Engineer: A phenylalanine near the far end of the target has three binder side chains resting against its ring. It belongs to a coiled-coil protein from Legionella, and the binder is a 77-residue minibinder.

Target: MVNDDQQEPELFLNLMESDAQLNIVNLDSKLENMAAEVQQKLAVTAEGEALVLPLQTLLSEINKARESIRGLVSMVLEEGVTKESFQQQNKEQLEQFNDVILQAVNNLDAVKQRFDEMQ

Starting binder: MSKRIRELIEEFIDELIAKLLRLRELVKKLIDVLSSDEEGVKKYAKLISELIEDIAELAEEYAERFEEVAEEEAAES

Backbone model:
């Protein structure tokens, strides 16, 4: 019964310290709070105002970042990073993670450019 | 009032982009050492973990500042 639903596999980023699992959960919680603040601002922003589209895009990118981070955690938690067979599979997944992060950077830069144009 | 919110969001985006680009660089370095250098894997995993904490602190700081400015704008209107 070692594979029940209460097993917490070792986090990829927690190879050295037990607190890295808390850091990832903490990051997800903090991004959730930021997304909630953005959503609350949207709820009181009149339709048609210049802020609506940039805030909607920012909210989408925050939630995408949360999904990517949870994906990184899920990838690492399953097998750990020091296993030889795990190392090859994780390389391809880490390359995919980097592509997603670069896309997020490009999208965030576009949101910033929209805010700059509102000046 | 909405100018203050826009400025906070732009600052958050700037800092978040910088940290995401650094995260990507650290993950690239991790990929380079993944199959051959266990000490390198530990090094970059630790740096990535520290950066994850930095991003969490950034999000916390800006969520608090965003909430404060939004509450001030609501009270003034």
């Amino acid at each position: 019964m070692v594979n029940d639903d209460q097993q917490e596999p070792e986090l990829f980023l927690n190879l050295m310290e037990s607190d890295a699992q808390l850091n990832i959960v903490n990051l997800d919680s903090k991004l959730e709070n930021m997304a909630a603040e953005v959503q609350q601002k949207l709820a009181v922003t009149a339709e048609g105002e210049a802020l609506v589209l940039p805030l909607q895009t920012l909210l989408s990118e925050i939630n995408k970042a949360r999904e990517s981070i949870r994906g990184l955690v899920s990838m690492v938690l399953e097998e750990g990073v020091t296993k030889e067979s795990f190392q090859q599979q994780n390389k391809e997944q880490l390359e995919q993670f980097n592509d997603v992060i670069l896309q997020a950077v490009n999208n965030l830069d576009a949101v910033k450019q929209r805010f700059d144009e509102m000046q | 009032m909405s100018k203050r919110i826009r400025e906070l969001i732009e600052e958050f985006i700037d800092e978040l982009i910088a940290k995401l680009l650094r995260l990507r660089e650290l993950v690239k370095k991790l990929i380079d050492v993944l199959s051959s250098d266990e000490e390198g894997v530990k090094k970059y995993a630790k740096l990535i973990s520290e950066l994850i904490e930095d991003i969490a602190e950034l999000a916390e700081e800006y969520a608090e500042r965003f909430e404060e400015v939004a509450e001030e704008e609501a009270a003034e209107s």

How do they fit together?

Analyst: That ring is the target's F115. The binder's first helix runs from there along a largely nonpolar stripe to the target's L94, while its second helix lies against the target's L27, K30 and M34. All structures and binding outcomes here are computed, with nothing measured. Each round tests a swap on the parent sequence, the best design so far, which changes only when I say a swap is kept.

Engineer: The binder's I13, in the first helix, sits against the target's L108 and V111. Is I13F worth it?

Analyst: Probably not; binding is predicted to fall sharply. The phenylalanine reaches the same two residues and no others, so its rigid ring likely adds bulk where isoleucine already fills the space.

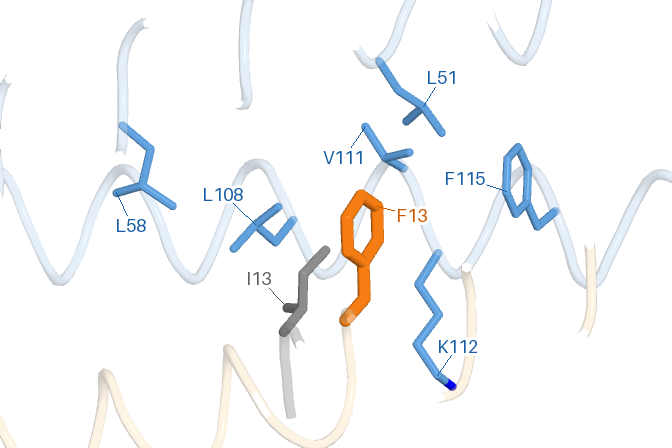
The binder's I13F near target L108, V111 and F115, with the old side chain gray, the new one orange and target residues blue. Dashes in these pictures mark polar contacts in a single prediction; a bond that most other predictions lack is treated as absent in the text.

Engineer: Further along, V27 touches the target's L94, F97 and N98. Would V27N hurt the binder's grip?

Analyst: Yes, it is expected to weaken binding. Asparagine hydrogen-bonds to the backbone of target L94 but loses the other two partners, and the pose shifts. One polar bond seems a poor trade for that nonpolar fit.

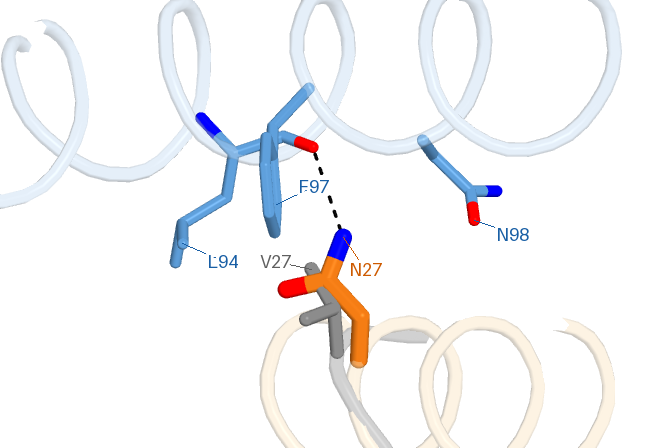
The binder's V27N beside target L94, F97 and N98.

Engineer: One turn back, the binder's L23 leans on the target's F97. Does L23I weaken the interaction?

Analyst: Yes, in the prediction it does. Isoleucine leaves that ring and only grazes target I101, and the binder moves. Branching closer to the backbone probably costs it leucine's reach.

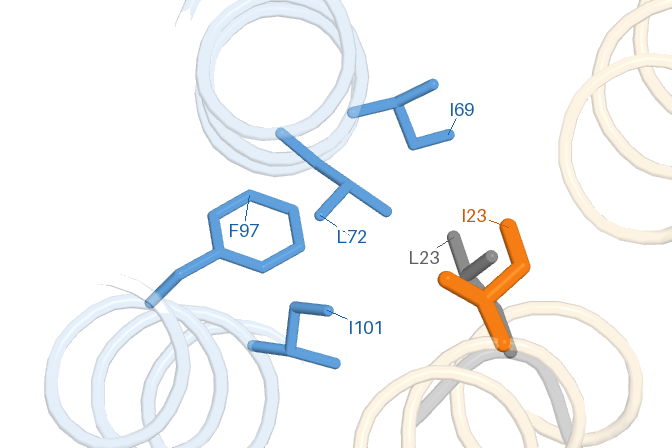
The binder's L23I with target F97 and I101.

Engineer: In the second helix, S49 hydrogen-bonds to the target's N23. Would S49D tighten or loosen the grip?

Analyst: Tighten it, by a large predicted margin, so S49D is kept in the parent sequence. Aspartate forms a salt bridge with target R66, and the binder's I52 now meets that arginine too. The charge pair plausibly anchors the second helix in a new seat, with binder A56 moving from target L27 and K30 to M34.

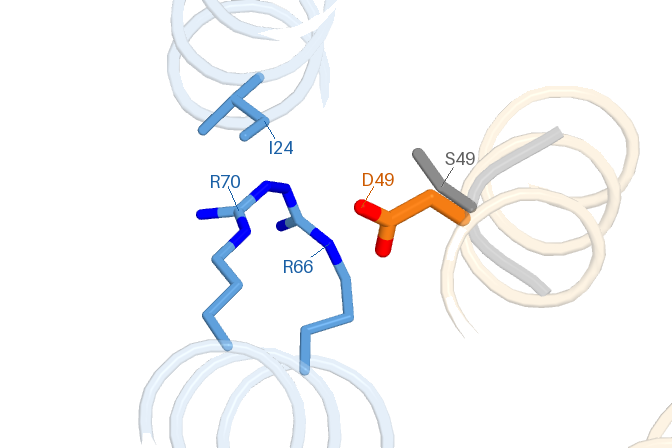
The binder's S49D with target I24, R66 and R70, the old binder overlaid on the new pose.

Engineer: A turn on, the binder's E53 rests on the target's L27. Does E53P leave affinity intact?

Analyst: No, predicted affinity drops. Proline still touches that leucine, though binder E57 stops resting against target K30. Proline cannot donate a backbone hydrogen bond, so it probably strains the helix.

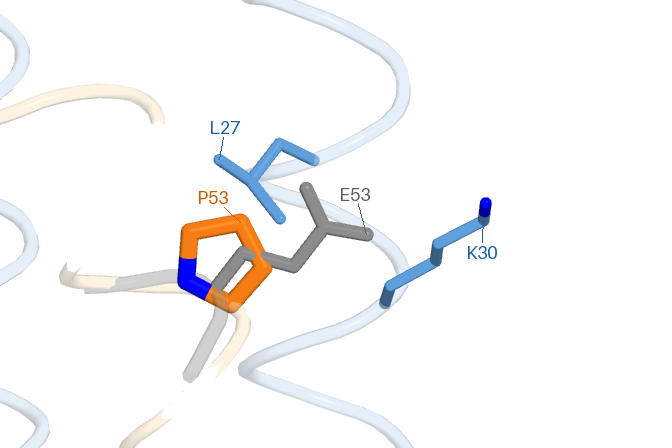
The binder's E53P beside target L27 and K30.

Engineer: I'm thinking about A56R for the binder, where the alanine lies against the target's M34. Worth it?

Analyst: Probably not; the model has binding falling. Arginine reaches target L31 as well as M34, and salt bridges appear elsewhere, but binder E53 and E57 lose their hold on target L27 and K30. A long, charged side chain likely disturbs this close fit.

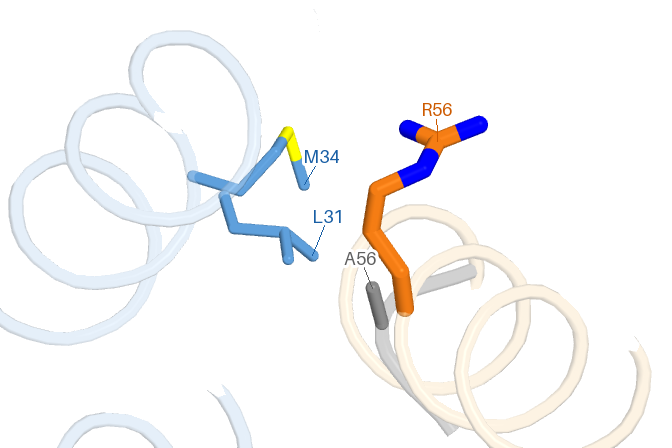
The binder's A56R against target L31 and M34.

Engineer: Late in the second helix, E64 only brushes the target's K41. Would E64D hurt the grip?

Analyst: No, predicted binding holds steady. Aspartate makes a salt bridge with that lysine, but a pair at the edge of the interface may gain little when water competes for both charges.

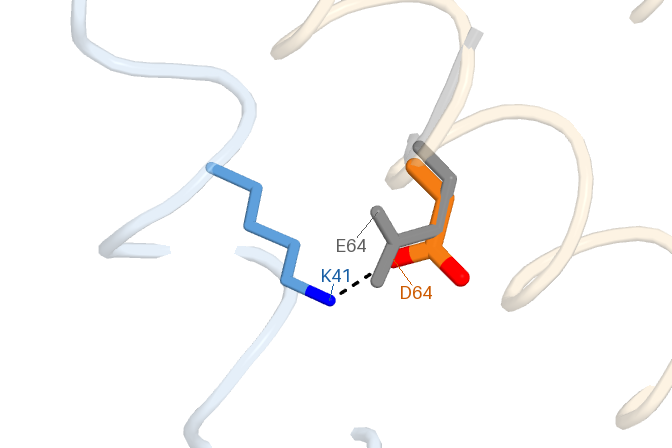
The binder's E64D near target K41.

Engineer: Next door, the binder's A63 nestles against the target's V38 and K41. Does A63D weaken the interaction?

Analyst: Yes, the modelled interaction is far weaker. Aspartate loses both partners and merely skims target M34, while binder F12 and A56 come away from target L51 and M34. A charge in this snug, partly nonpolar spot probably forces the binder to resettle.

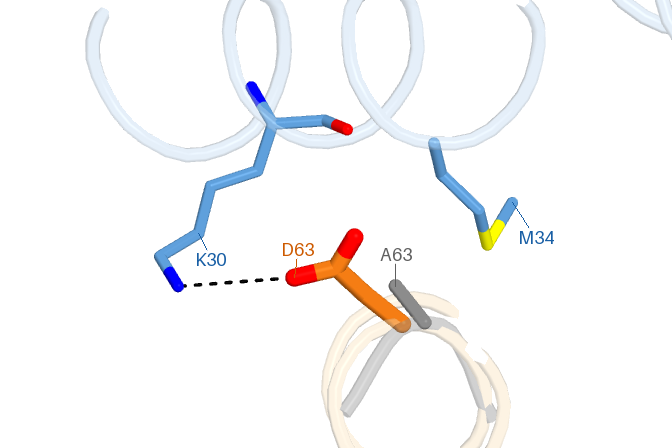
The binder's A63D with target K30 and M34, the old binder overlaid on the new pose.

Engineer: Back in the first helix, D14 forms a salt bridge with the target's K112. Would D14W tighten or loosen the grip?

Analyst: Loosen it, by the prediction. Tryptophan finds no stable partner, and binder I13 slips off target V111. Losing the charge pair is the likely cost.

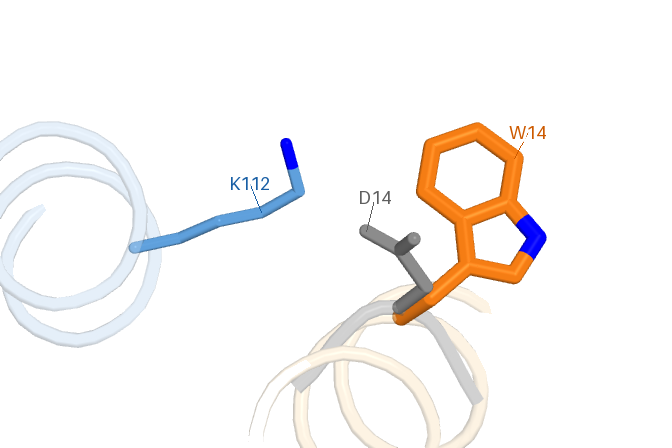
The binder's D14W near target K112.

Engineer: Return to the binder's E64 and its faint contact with target K41. Does E64R leave affinity intact?

Analyst: Yes, computed affinity is intact. Arginine also just brushes the lysine. With either charge tolerated, this position seems to contribute little.

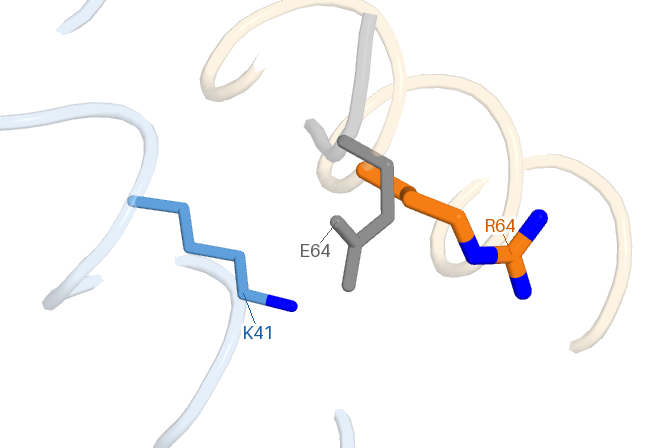
The binder's E64R near target K41.

Engineer: The binder's F66, toward the end of the second helix, covers the target's L42, T45 and G48. Is F66W worth trying?

Analyst: Probably not; weaker binding is predicted. Tryptophan retains only target L42, and binder F12 loses target L51. The larger ring may not fit beside the target's loop.

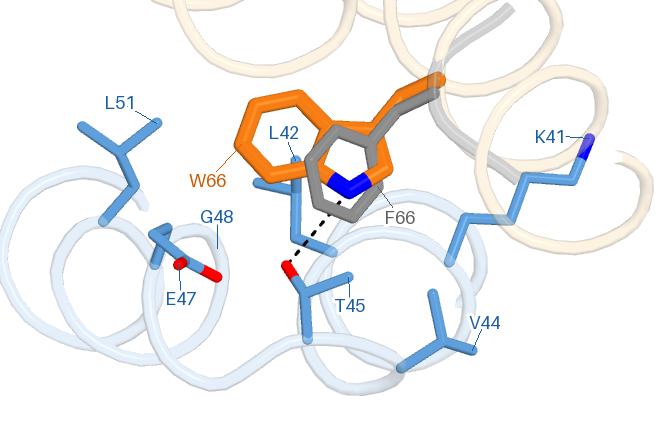
The binder's F66W among target L42, V44, T45 and G48.

Engineer: Midway along the first helix, L16 contacts the target's L58 and L108. Would L16D hurt the grip?

Analyst: Yes, a large loss is expected. Aspartate leaves the first leucine and hardly reaches the second, and binder R24 and L34 lose contacts further along. Burying a charge between leucines is probably too costly.

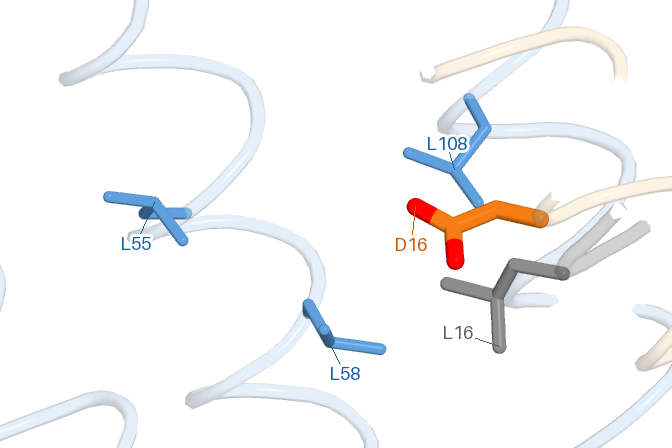
The binder's L16D with target L55, L58 and L108.

Engineer: Take the binder's E53 again, resting on target L27. Does E53M weaken the interaction?

Analyst: No, the predicted interaction is essentially unaffected. Methionine touches target L27 and K30, and binder E60 takes over from E57 in pairing with that lysine. The charge at this position seems dispensable, which fits proline's problem being its backbone.

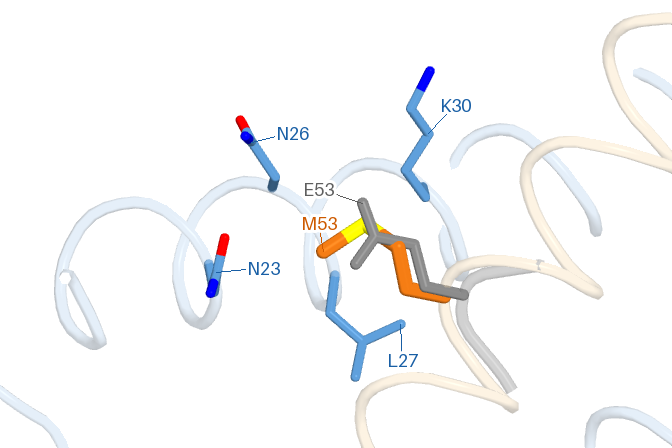
The binder's E53M beside target L27 and K30.

Engineer: In the parent sequence, second-helix E57 lies along the target's K30 and forms a salt bridge with it. Would E57L tighten or loosen the grip?

Analyst: Likely neither, the model says. Leucine gives up the bridge but still lies against the lysine, perhaps along its nonpolar stem. This charge pair appears optional.

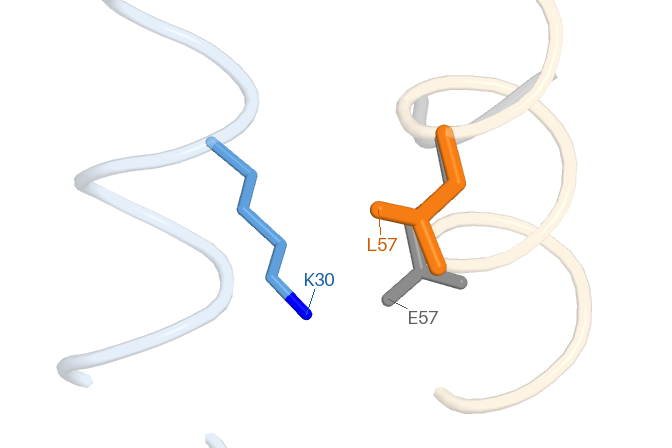
The binder's E57L beside target K30.

Engineer: Early in that helix, A45 is just within reach of the target's I69 and V73. Does A45F leave affinity intact?

Analyst: No, affinity is computed to drop. The ring only grazes target A20, and binder K42 loses target L77. It seems to find no pocket to repay its bulk.

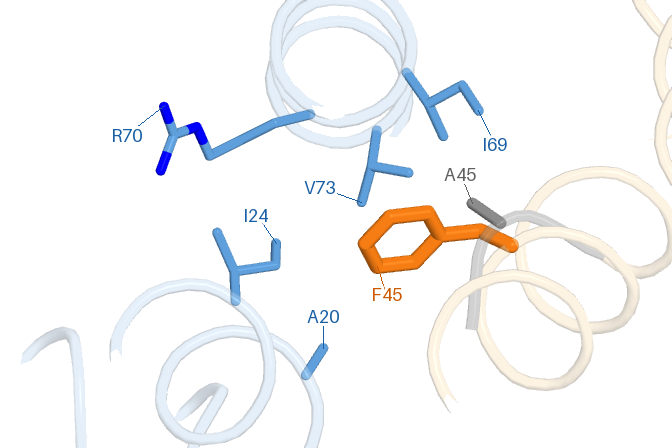
The binder's A45F with target A20, I69 and V73.

Engineer: How about D14L, again replacing the binder aspartate that pairs with target K112? Worth it?

Analyst: Probably not; predicted binding falls steeply. Leucine scarcely touches the lysine, and binder E53 loses target L27. Both nonpolar replacements point to the salt bridge mattering, though the contacts don't explain why leucine fares worse than tryptophan.

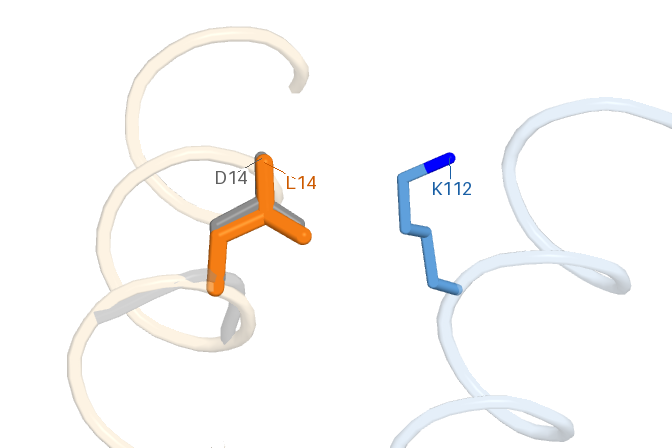
The binder's D14L near target K112.

Engineer: Back to the binder's F66, over target L42, T45 and G48. Would F66Q hurt the grip?

Analyst: No, binding should hold steady in the model. Glutamine stays against target T45 and hydrogen-bonds to the backbone of target K41, perhaps offsetting the lost packing. The spot seems to accept a polar side chain more readily than an oversized one.

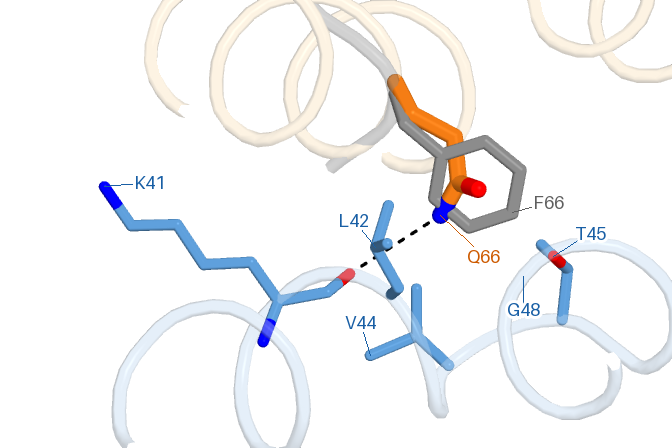
The binder's F66Q among target K41, L42, T45 and G48.

Engineer: The binder's A59, in the second helix, touches the target's M34. Does A59V weaken the interaction?

Analyst: No, the interaction is predicted to tighten, and A59V joins S49D in the parent sequence. Valine keeps the same partner and probably fills the space beside it better. Binder E60 also replaces E57 in the bridge to target K30, but that exchange brought no expected gain with E53M, so packing is the likelier cause.

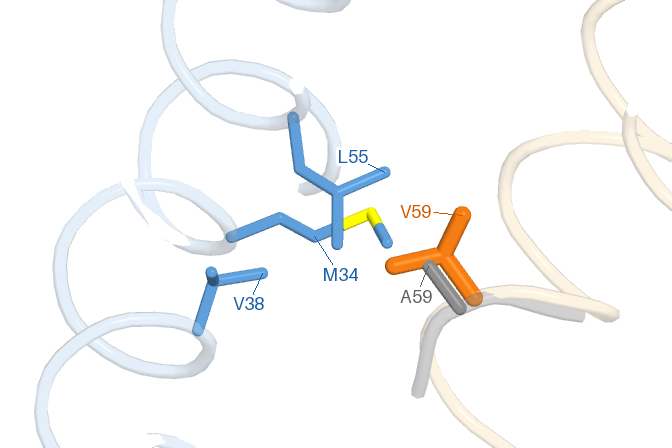
The binder's A59V with target M34, V38 and L55.

Engineer: Near the start of the first helix, I9 touches the target's E47, L51 and F115. Would I9K tighten or loosen the grip?

Analyst: Neither, going by the prediction. Lysine trades those contacts for a hydrogen bond to the backbone of target V111. Near the end of the interface, its charge may still reach water.

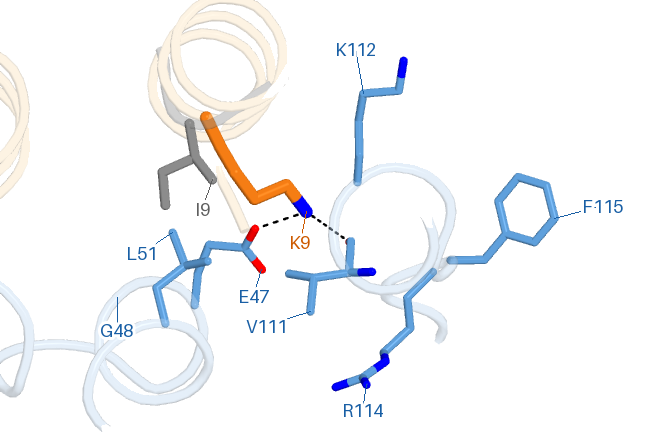
The binder's I9K among target E47, L51, V111 and F115.

Engineer: Which design comes out best overall?

Analyst: The one with S49D+A59V. It is predicted to bind far better than the start, with a confidently modelled interface.

Final binder: MSKRIRELIEEFIDELIAKLLRLRELVKKLIDVLSSDEEGVKKYAKLIDELIEDIAELVEEYAERFEEVAEEEAAES

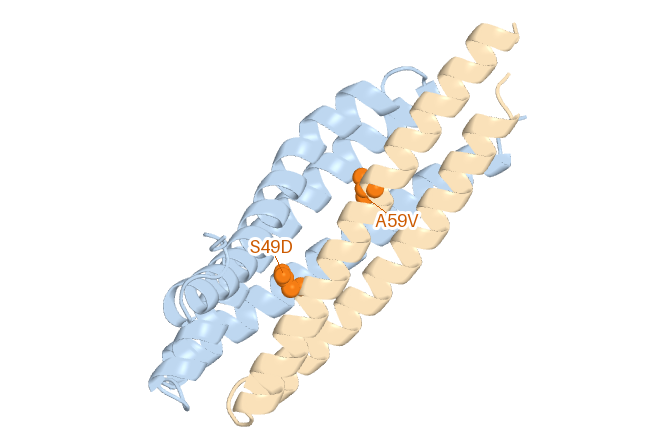
The whole final complex, with the target pale blue, the binder pale orange and the side chains that differ from the start as orange spheres.

Engineer: So what does this target want from a binder?

Analyst: The predictions favor a first helix with well-fitted aliphatic side chains: I13 and L16 against target L108, and L23 and V27 against target F97. The binder's I17, L20 and I31 extend that stripe, though no swap tests them. Two binder aspartates are favored for salt bridges, D14 with target K112 and D49 with target R66. On the second helix, small nonpolar residues do best, with A56 and V59 at target M34 and A63 near target K41.

Binder positions 9, 53, 57, 64 and 66 tolerate some change without a predicted gain. The predictions argue against charges at the binder's snug positions 16, 56 and 63, bigger rings at 13, 45 and 66, and proline within the second helix. They also disfavor asparagine at 27, isoleucine at 23, and nonpolar replacements for D14.